# Interface replacements in a minibinder against 3-hydroxybutyryl-CoA dehydrogenase

Target, 3-hydroxybutyryl-CoA dehydrogenase: MNGFSPRVAVIGAGTMGHGIAYVAAVAGCEVRITDARRAALPQALDKIEALLLGGVKRGKLAADEHAAVRKRISAEPQLREAVADVDIVVEAIVEDLALKQRLFAEVERAAPPGALLASNTSSLSIGQIAAGLTEPGRLVGMHFFNPVVVMKLVEVVTHGRESGPAAERAVEFARRLGKEPIVVRDSPGFASSRLGVVLGLEAMRMLEQDVASAEDIDKAMELGYNHPMAIADYLHATLGKPQYEPPKILREKVKKGELGKKSGKGFYTWSD

Starting binder: MKFYFKFLILYVKFNFGGGGMSDEDEDEYDKTVEKLMDIFDDDDELVKFINKVKREVIKLFKNGDIEEFLKLA

Predicted starting complex, target first:
């Protein structure tokens, strides 16, 4: 791959898919975008053109680079043709497990046997998506964050030891795209959503313990939270550690229906 | 009710609207992101803004306010 322009198929031409296609093409990849909805492809190309024009306007892209990037992107309505002769397939279709399973079964048959298979899913188990494949180790998660052009994080999600080599390739690809990959195991919430939940529950505990006002806790989270934390303790907490169970005050308020700001009895009535 | 609330509404629809984001809403979301990139010359400041919106969505979800918020939108 070094000194070589990767050939990338992007399946799904919605907001995430055209964003992924854009950043890959800016990075020098040859990109084919496909979608079962015929109208989605011209719309995605129009949105990619808007991103290119905006990049030129904001001085992020040279005008002659615009034409070069655009030439690296093509729409291919036929899935088999879109994934033929590519190095990497990135799937960004609707969050439907059965549909993704059927899709990846077809992709496995149509793409070169050495192609990396990646799903952008944020919520589905990577292992379940891979379950029916002949070579499930070829599939990893590559969870890009919306808006793709701006957000640096990519979660590379493994679902077993056999997906380790594919994960290494996915890390290299994400770095080529100018992203900052992290490697996580397939589990609910991967890393960032899972860490966000833990931080939110801890903030509620801080309110319960009268550590600071709700406003000051929100400010601390906004200004002080810069990097994802390791997720090892979240797995430990999810497996039954009491400190990560919802605090009693939350359970009591859910039972009593006291969760609205308007009720005057929710969390923010405790800020001074 | 400038770009913050417009973006928040669209962000909630994108992430929590069920099967519900129309082609028109998706187009509006993409255009709003373009405008945000024009407003925030510094990508780090844009990321901070987006993270603030994400935190607000988390609060709505935890408080059970998502459905009520979508009714008002």
């Amino acid at each position: 791959m070094n000194g070589f322009s990767p050939r990338v198929a992007v399946i799904g031409a919605g907001t995430m898919g055209h964003g992924i296609a854009y950043v890959a093409a800016v990075a020098g990849c040859e990109v084919r975008i496909t979608d079962a909805r015929r109208a989605a492809l011209p719309q995605a190309l129009d949105k990619i053109e808007a991103l290119l024009l905006g990049g030129v306007k904001r001085g992020k892209l040279a005008a002659d680079e615009h034409a070069a990037v655009r030439k690296r992107i093509s729409a291919e309505p036929q899935l088999r043709e879109a994934v033929a002769d590519v190095d990497i397939v990135v799937e960004a279709i609707v969050e439907d497990l059965a549909l993704k399973q059927r899709l990846f079964a077809e992709v496995e048959r149509a793409a070169p046997p050495g192609a990396l298979l990646a799903s952008n899913t944020s919520s589905l188990s990577i292992g379940q998506i891979a379950a029916g494949l002949t070579e499930p180790g070829r599939l990893v998660g590559m969870h890009f964050f919306n808006p793709v052009v701006v957000m640096k994080l990519v979660e590379v999600v493994t679902h077993g030891r056999e997906s380790g080599p594919a994960a290494e390739r996915a890390v290299e690809f994400a770095r080529r795209l100018g992203k900052e990959p992290i490697v996580v195991r397939d589990s609910p919430g991967f890393a960032s959503s899972r860490l966000g939940v833990v931080l939110g529950l801890e903030a509620m505990r801080m309110l319960e313990q009268d550590v600071a006002s709700a406003e000051d806790i929100d400010k601390a989270m906004e200004l002080g939270y810069n990097h994802p934390m390791a997720i090892a303790d979240y797995l430990h907490a999810t497996l039954g550690k009491p400190q990560y169970e919802p605090p009693k005050i939350l359970r009591e308020k859910v039972k009593k229906g006291e969760l609205g700001k308007k009720s005057g009895k929710g969390f923010y009535t405790w800020s001074d | 009710m400038k770009f913050y609330f417009k973006f928040l509404i669209l962000y909630v629809k994108f992430n929590f609207g069920g099967g519900g984001m129309s082609d028109e809403d998706e187009d509006e979301y993409d255009k709003t992101v373009e405008k945000l990139m024009d407003i925030f010359d510094d990508d780090d400041e844009l990321v901070k803004f987006i993270n603030k919106v994400k935190r607000e969505v988390i609060k709505l979800f935890k408080n059970g306010d998502i459905e009520e918020f979508l009714k008002l939108a």

All structures were computed, and every binding effect is a prediction rather than a measurement.

## Binder helices 2 and 3 at the basic and nonpolar patches

M37I+D43R was a regression in predicted binding from the starting design, the first parent. Binder Met37 had lain against target Arg58, Val149 and Val150, and binder Asp43 had paired with target Lys60. The variant could not be placed reliably, so repulsion between the new arginine and that lysine was only a possible cause.

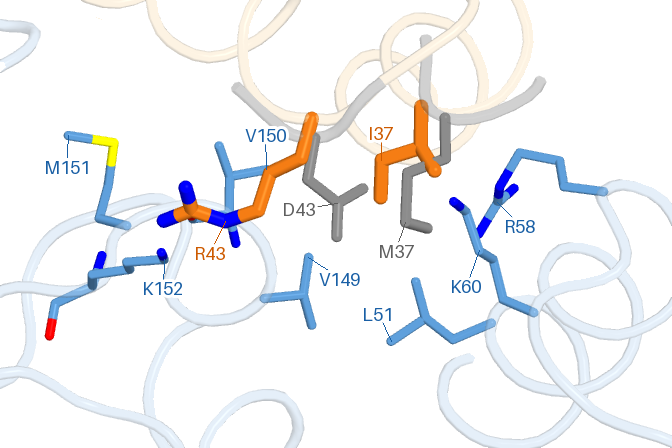
M37I+D43R near target Arg58, Lys60 and Val150, with old side chains gray, new ones orange and target residues blue. These views use one predicted model apiece and draw its polar contacts as dashes; a bond that most other predictions lack is treated as absent in the text.

The D38Y+K62T design was predicted to bind about as strongly as the parent. Binder Tyr38 rested against target Lys57, replacing salt bridges to Lys57 and Arg58, while binder Thr62 only grazed target Met204. In the shifted pose, a new bridge from binder Asp43 to target Arg58 may have offset the losses.

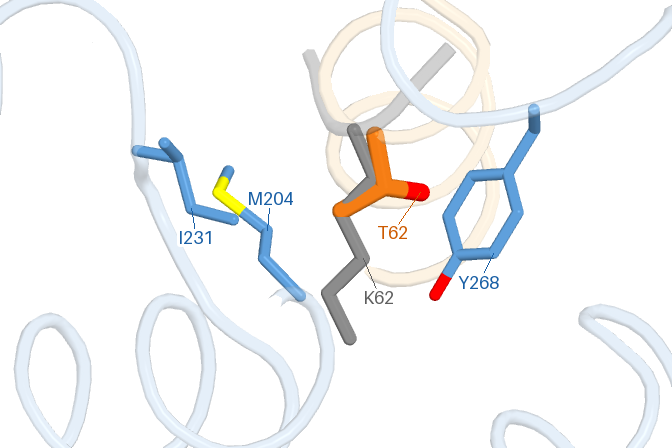
K62T near target Met204, with the old binder superposed on the new pose.

M37G+I50L likely disfavored complex formation, and by a large margin. Glycine removed the Met37 side chain and tends to destabilize helices, while leucine altered the branching where binder Ile50 had met target Pro147 and Met151. No dependable pose emerged, and neither replacement could be singled out.

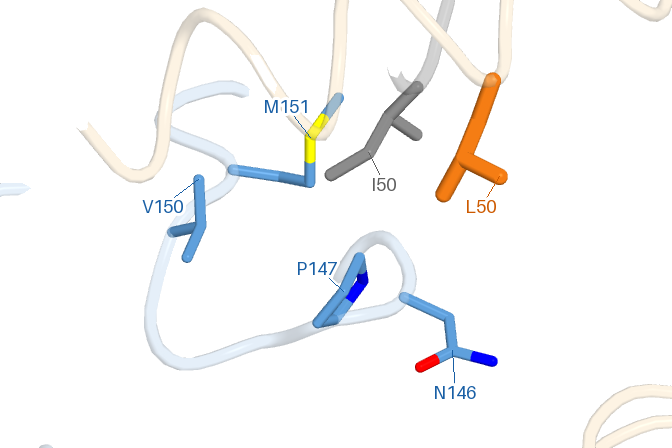
I50L near target Pro147 and Met151, with the variant superposed on the parent's pose.

For E26Q+D43K+K62R, predicted affinity went down. Binder Glu26 had hydrogen-bonded to target Thr15, including its backbone, a role a neutral amide may fill less well. Binder position 43 again turned positive near target Lys60, although the uncertain pose left both explanations tentative.

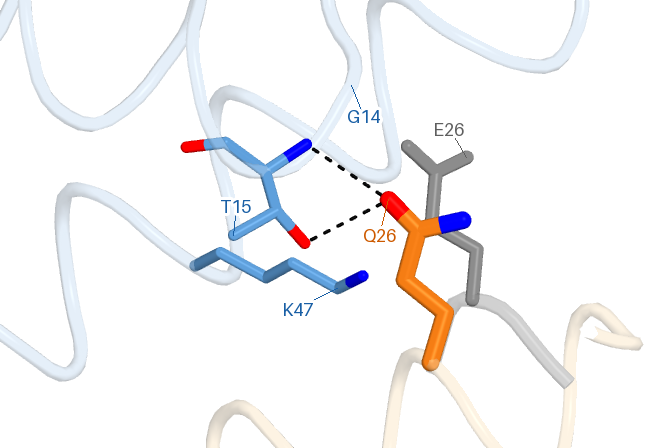
E26Q near target Gly14, Thr15 and Lys47.

With E34D+I50Q, modeled binding dropped. Binder Glu34 had reached target Leu51 and Arg58, which may be harder for the shorter aspartate. Glutamine introduced a polar group where binder Ile50 had covered nonpolar surface. The variant's own contacts could not be established.

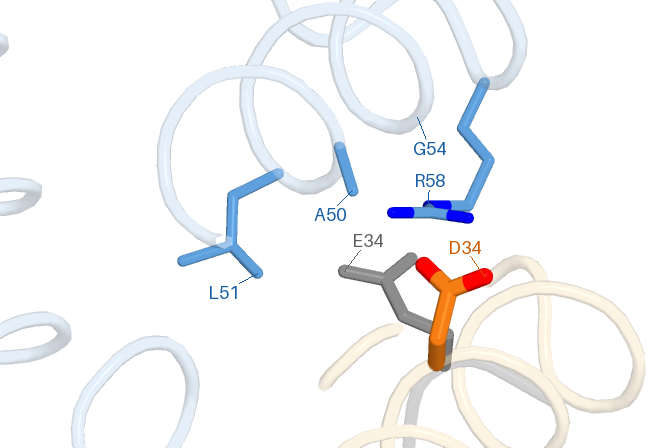
E34D near target Leu51 and Arg58.

## Binder positions around the target's Thr15 and Phe145–Met151 regions

F14I+V47Y amounted to no clear change from the parent in predicted binding. In a different pose, binder Ile14 lacked the phenylalanine's contact with target Thr15, while binder Tyr47 lay against target Met151, which valine had only brushed. Loss and gain may have balanced.

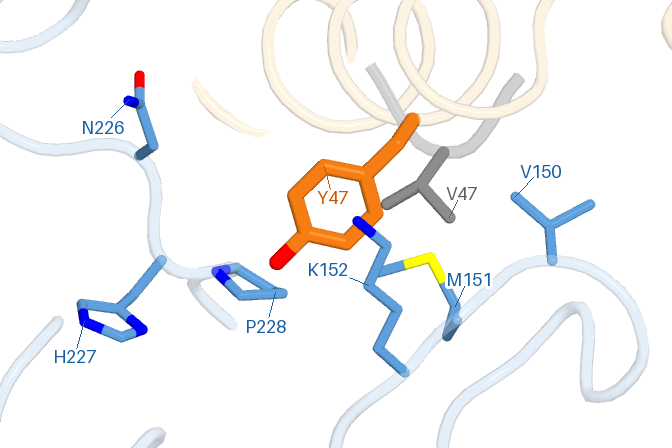
V47Y near target Val150 and Met151.

The E34Q+K54E design was expected to bind about as well as the parent. Binder Gln34 gave up the salt bridge to target Arg58 but lay against Ala50 and Leu51, suggesting that charge was dispensable here. Binder Glu54 made no lasting contact, where lysine had scarcely reached target Phe145.

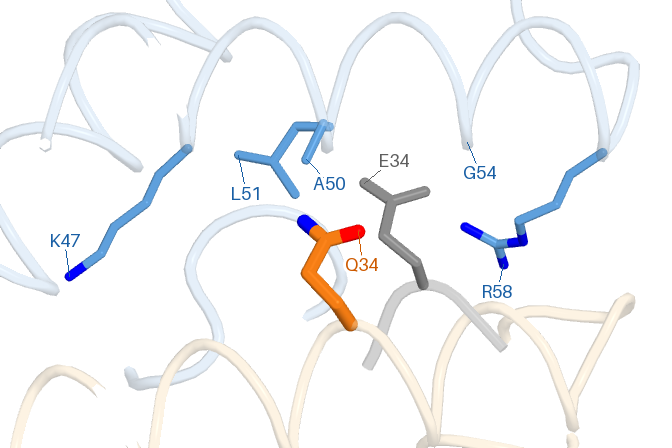
E34Q near target Ala50, Leu51 and Arg58.

K54L+D65V likely left complex formation about unaffected. The pose differed, but neither new binder side chain engaged the target consistently, so the added hydrophobic surface apparently found no partner.

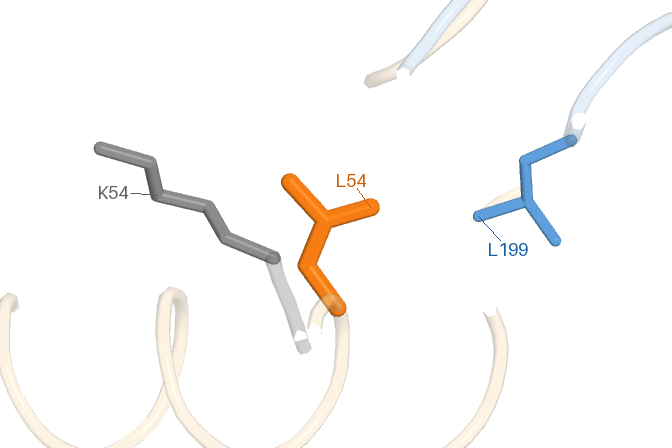
K54L and target Leu199, with the old binder superposed on the new pose.

For D27W+D43V+I50Y, computed affinity fell sharply. The replacements removed the binder carboxylates that had paired with target Lys47 and Lys60, and tyrosine may have been too bulky beside target Pro147 and Met151. No trustworthy pose was available to check this.

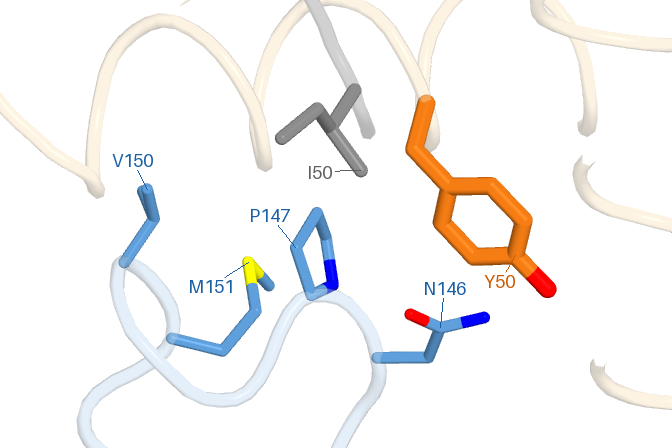
I50Y near target Pro147 and Met151, with the variant superposed on the parent's pose.

With F14P+E26D, modeled binding weakened, and the starting design remained the parent. Both original binder residues had touched target Thr15. Proline may have disrupted helix 1, and aspartate may have been too short for the glutamate's hydrogen bonds, but the binder's placement was unresolved.

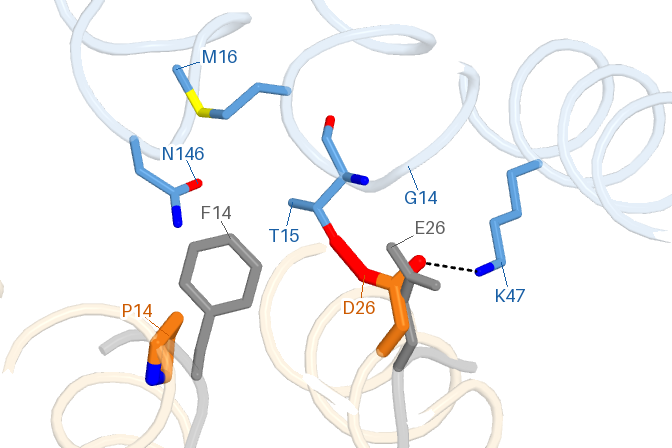
F14P+E26D near target Gly14, Thr15 and Asn146.

## Binder helix 3 and the target's Gly196–Met204 helix

N15D+K62I was a large predicted improvement and became the parent. Binder Lys62 had leaned on target Met204, whereas isoleucine covered Val197, Gly200, Leu201 and Met204. As the pose shifted, binder Ile58 met target Gly196, and binder Tyr11 hydrogen-bonded to the backbone of target Asn146. Glycines leave shallow hollows on a helix that a branched hydrocarbon can fill. Binder position 15 had no stable contact before or after, making K62I the likelier cause, though it was not tested alone.

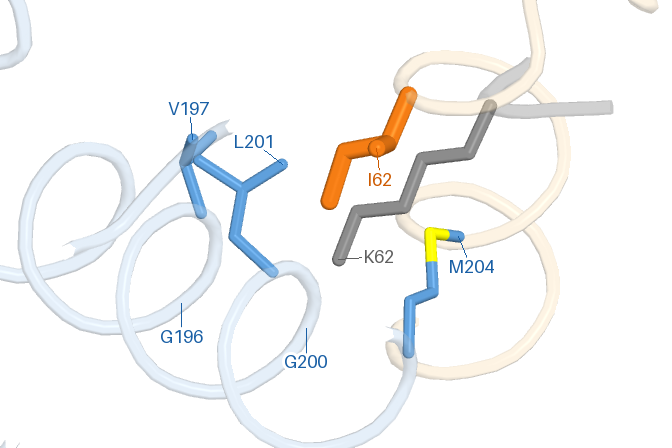
K62I near target Val197, Gly200, Leu201 and Met204.

The E34D+K52F+I58F design was predicted to bind less strongly than this parent. Binder Asp34 kept the bridge to target Arg58 but lost Leu51, and binder Phe52 found no steady partner. Binder Phe58 met target Gly200 and Met229 instead of Gly196. Its bulk may have displaced helix 3, where binder Arg55 stopped packing against target Glu222.

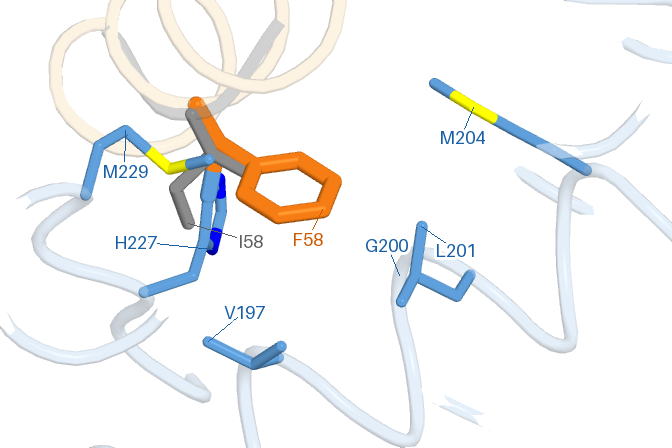
I58F near target Gly200 and Met229, with the old binder superposed on the new pose.

## The target's Asn146 loop and Ala50–Leu51 patch

Y29F+K54R+L72R likely favored complex formation, and all three replacements were carried forward. Without the hydroxyl, binder Phe29 lost a hydrogen bond to target Asn146, but it lay against Pro147 as well as Thr15 and Asn146. Binder Arg54 settled against target Phe145, while binder Arg72 made no lasting contact. Better coverage of this loop may have outweighed the packing that binder Phe14 and Glu26 lost at target Thr15.

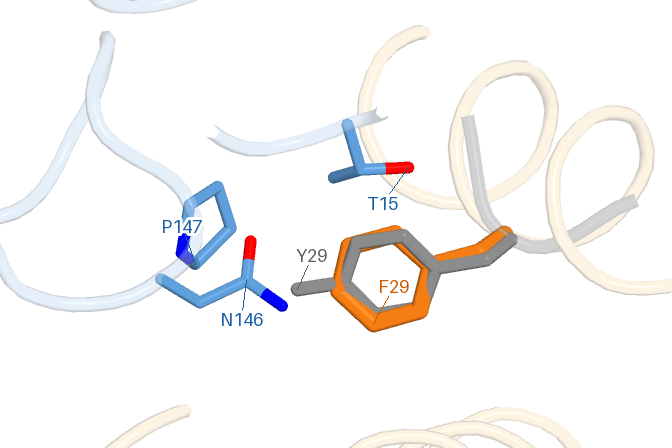
Y29F near target Thr15, Asn146 and Pro147.

For F14Q+E34L, predicted affinity went up, and this design became the parent. Binder Gln14 exchanged the ring's packing against target Met16 and Asn146 for a hydrogen bond to Asn146. Binder Leu34 gave up the bridge to target Arg58 and covered Ala50 and Leu51, a plausible hydrophobic match. Binder Glu26 also regained its hold on target Thr15. The contributions of the two replacements could not be separated.

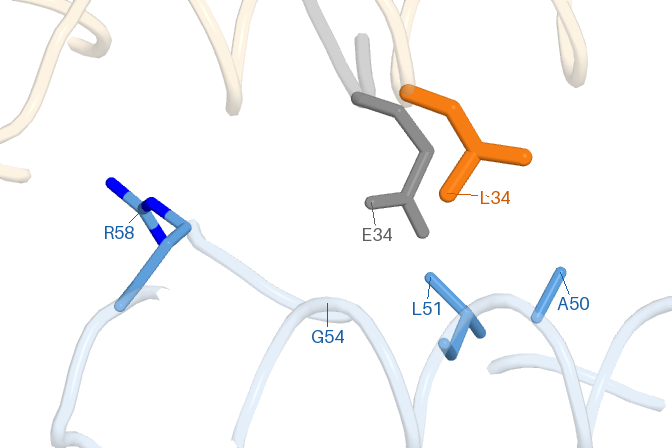
E34L near target Ala50, Leu51 and Arg58.

With L8F+M21V, modeled binding dropped steeply. Neither new side chain held a target contact, and binder Met21 had only skimmed target Asn146. Elsewhere, hydrogen bonds from binder Gln14 to target Asn146 and from binder Glu26 to target Thr15 disappeared. The effect was perhaps indirect, as contacts at the replaced positions did not explain its size.

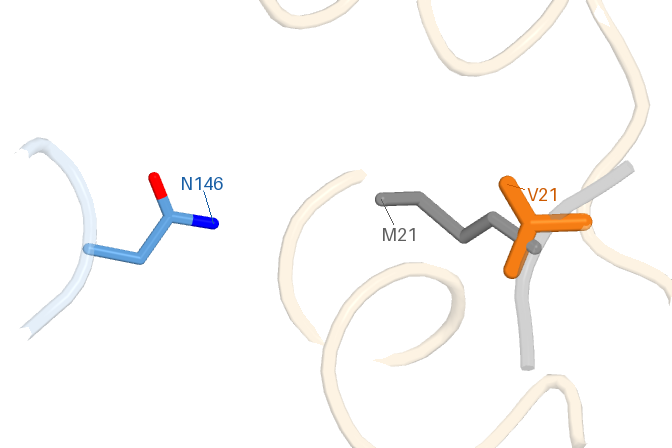
M21V and target Asn146.

I50V+I66L was a predicted regression from the parent. Binder Val50 still touched target Pro147 and Met151, but with one carbon fewer it may have filled the site less well. Binder position 66 remained without a steady contact, and binder Asp43 lost its bridge to target Lys60.

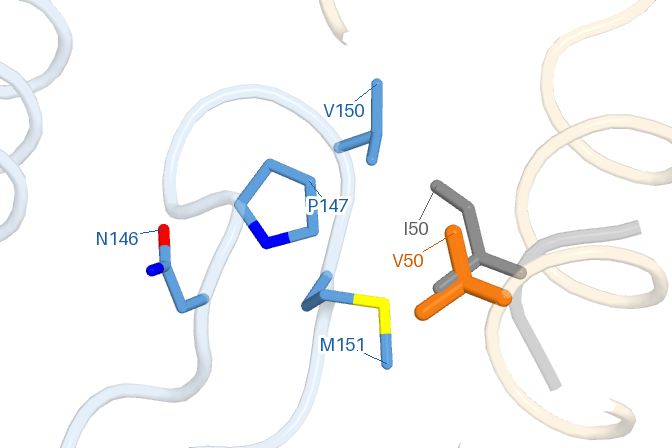
I50V near target Pro147 and Met151.

## The interface as a whole

The best design combined F14Q+N15D+Y29F+E34L+K54R+K62I+L72R. It was predicted to bind far better than the starting design, with a confidently modeled interface.

Its sequence: MKFYFKFLILYVKQDFGGGGMSDEDEDEFDKTVLKLMDIFDDDDELVKFINKVRREVIKLFINGDIEEFLKRA

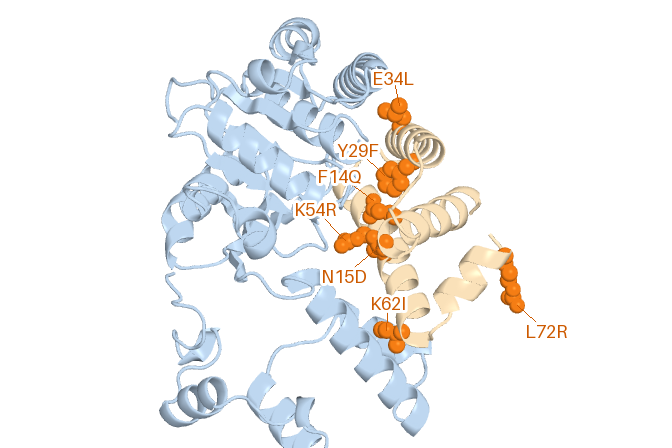
The whole final complex, with the target pale blue, the binder pale orange and side chains that differ from the start as orange spheres.

The predictions favored nonpolar binder side chains on three target surfaces: Ile58, Phe61 and Ile62 along the target's Gly196–Leu201 stretch; Phe29, Val33, Leu46, Val47 and Ile50 over the target loop bearing Pro147, Val150 and Met151; and Leu34 against target Ala50 and Leu51. Polar contacts complemented these. Binder Tyr11 and Gln14 hydrogen-bonded to target Asn146, and binder Glu26 and Asp30 to target Thr15. Binder aspartates 23, 27, 30, 38 and 43 paired with the target's basic Arg37, Lys47, Lys57, Arg58 and Lys60, while binder Met37 lay along that same Arg58.

The predictions disfavored designs that replaced binder Ile50, Met37 or Glu26, removed the negative charge at position 43, or put aspartate at 34, phenylalanine at 58 or proline at 14, as well as the L8F+M21V pair. Because every design carried several replacements, these preferences were inferred from combinations and were not established for single positions.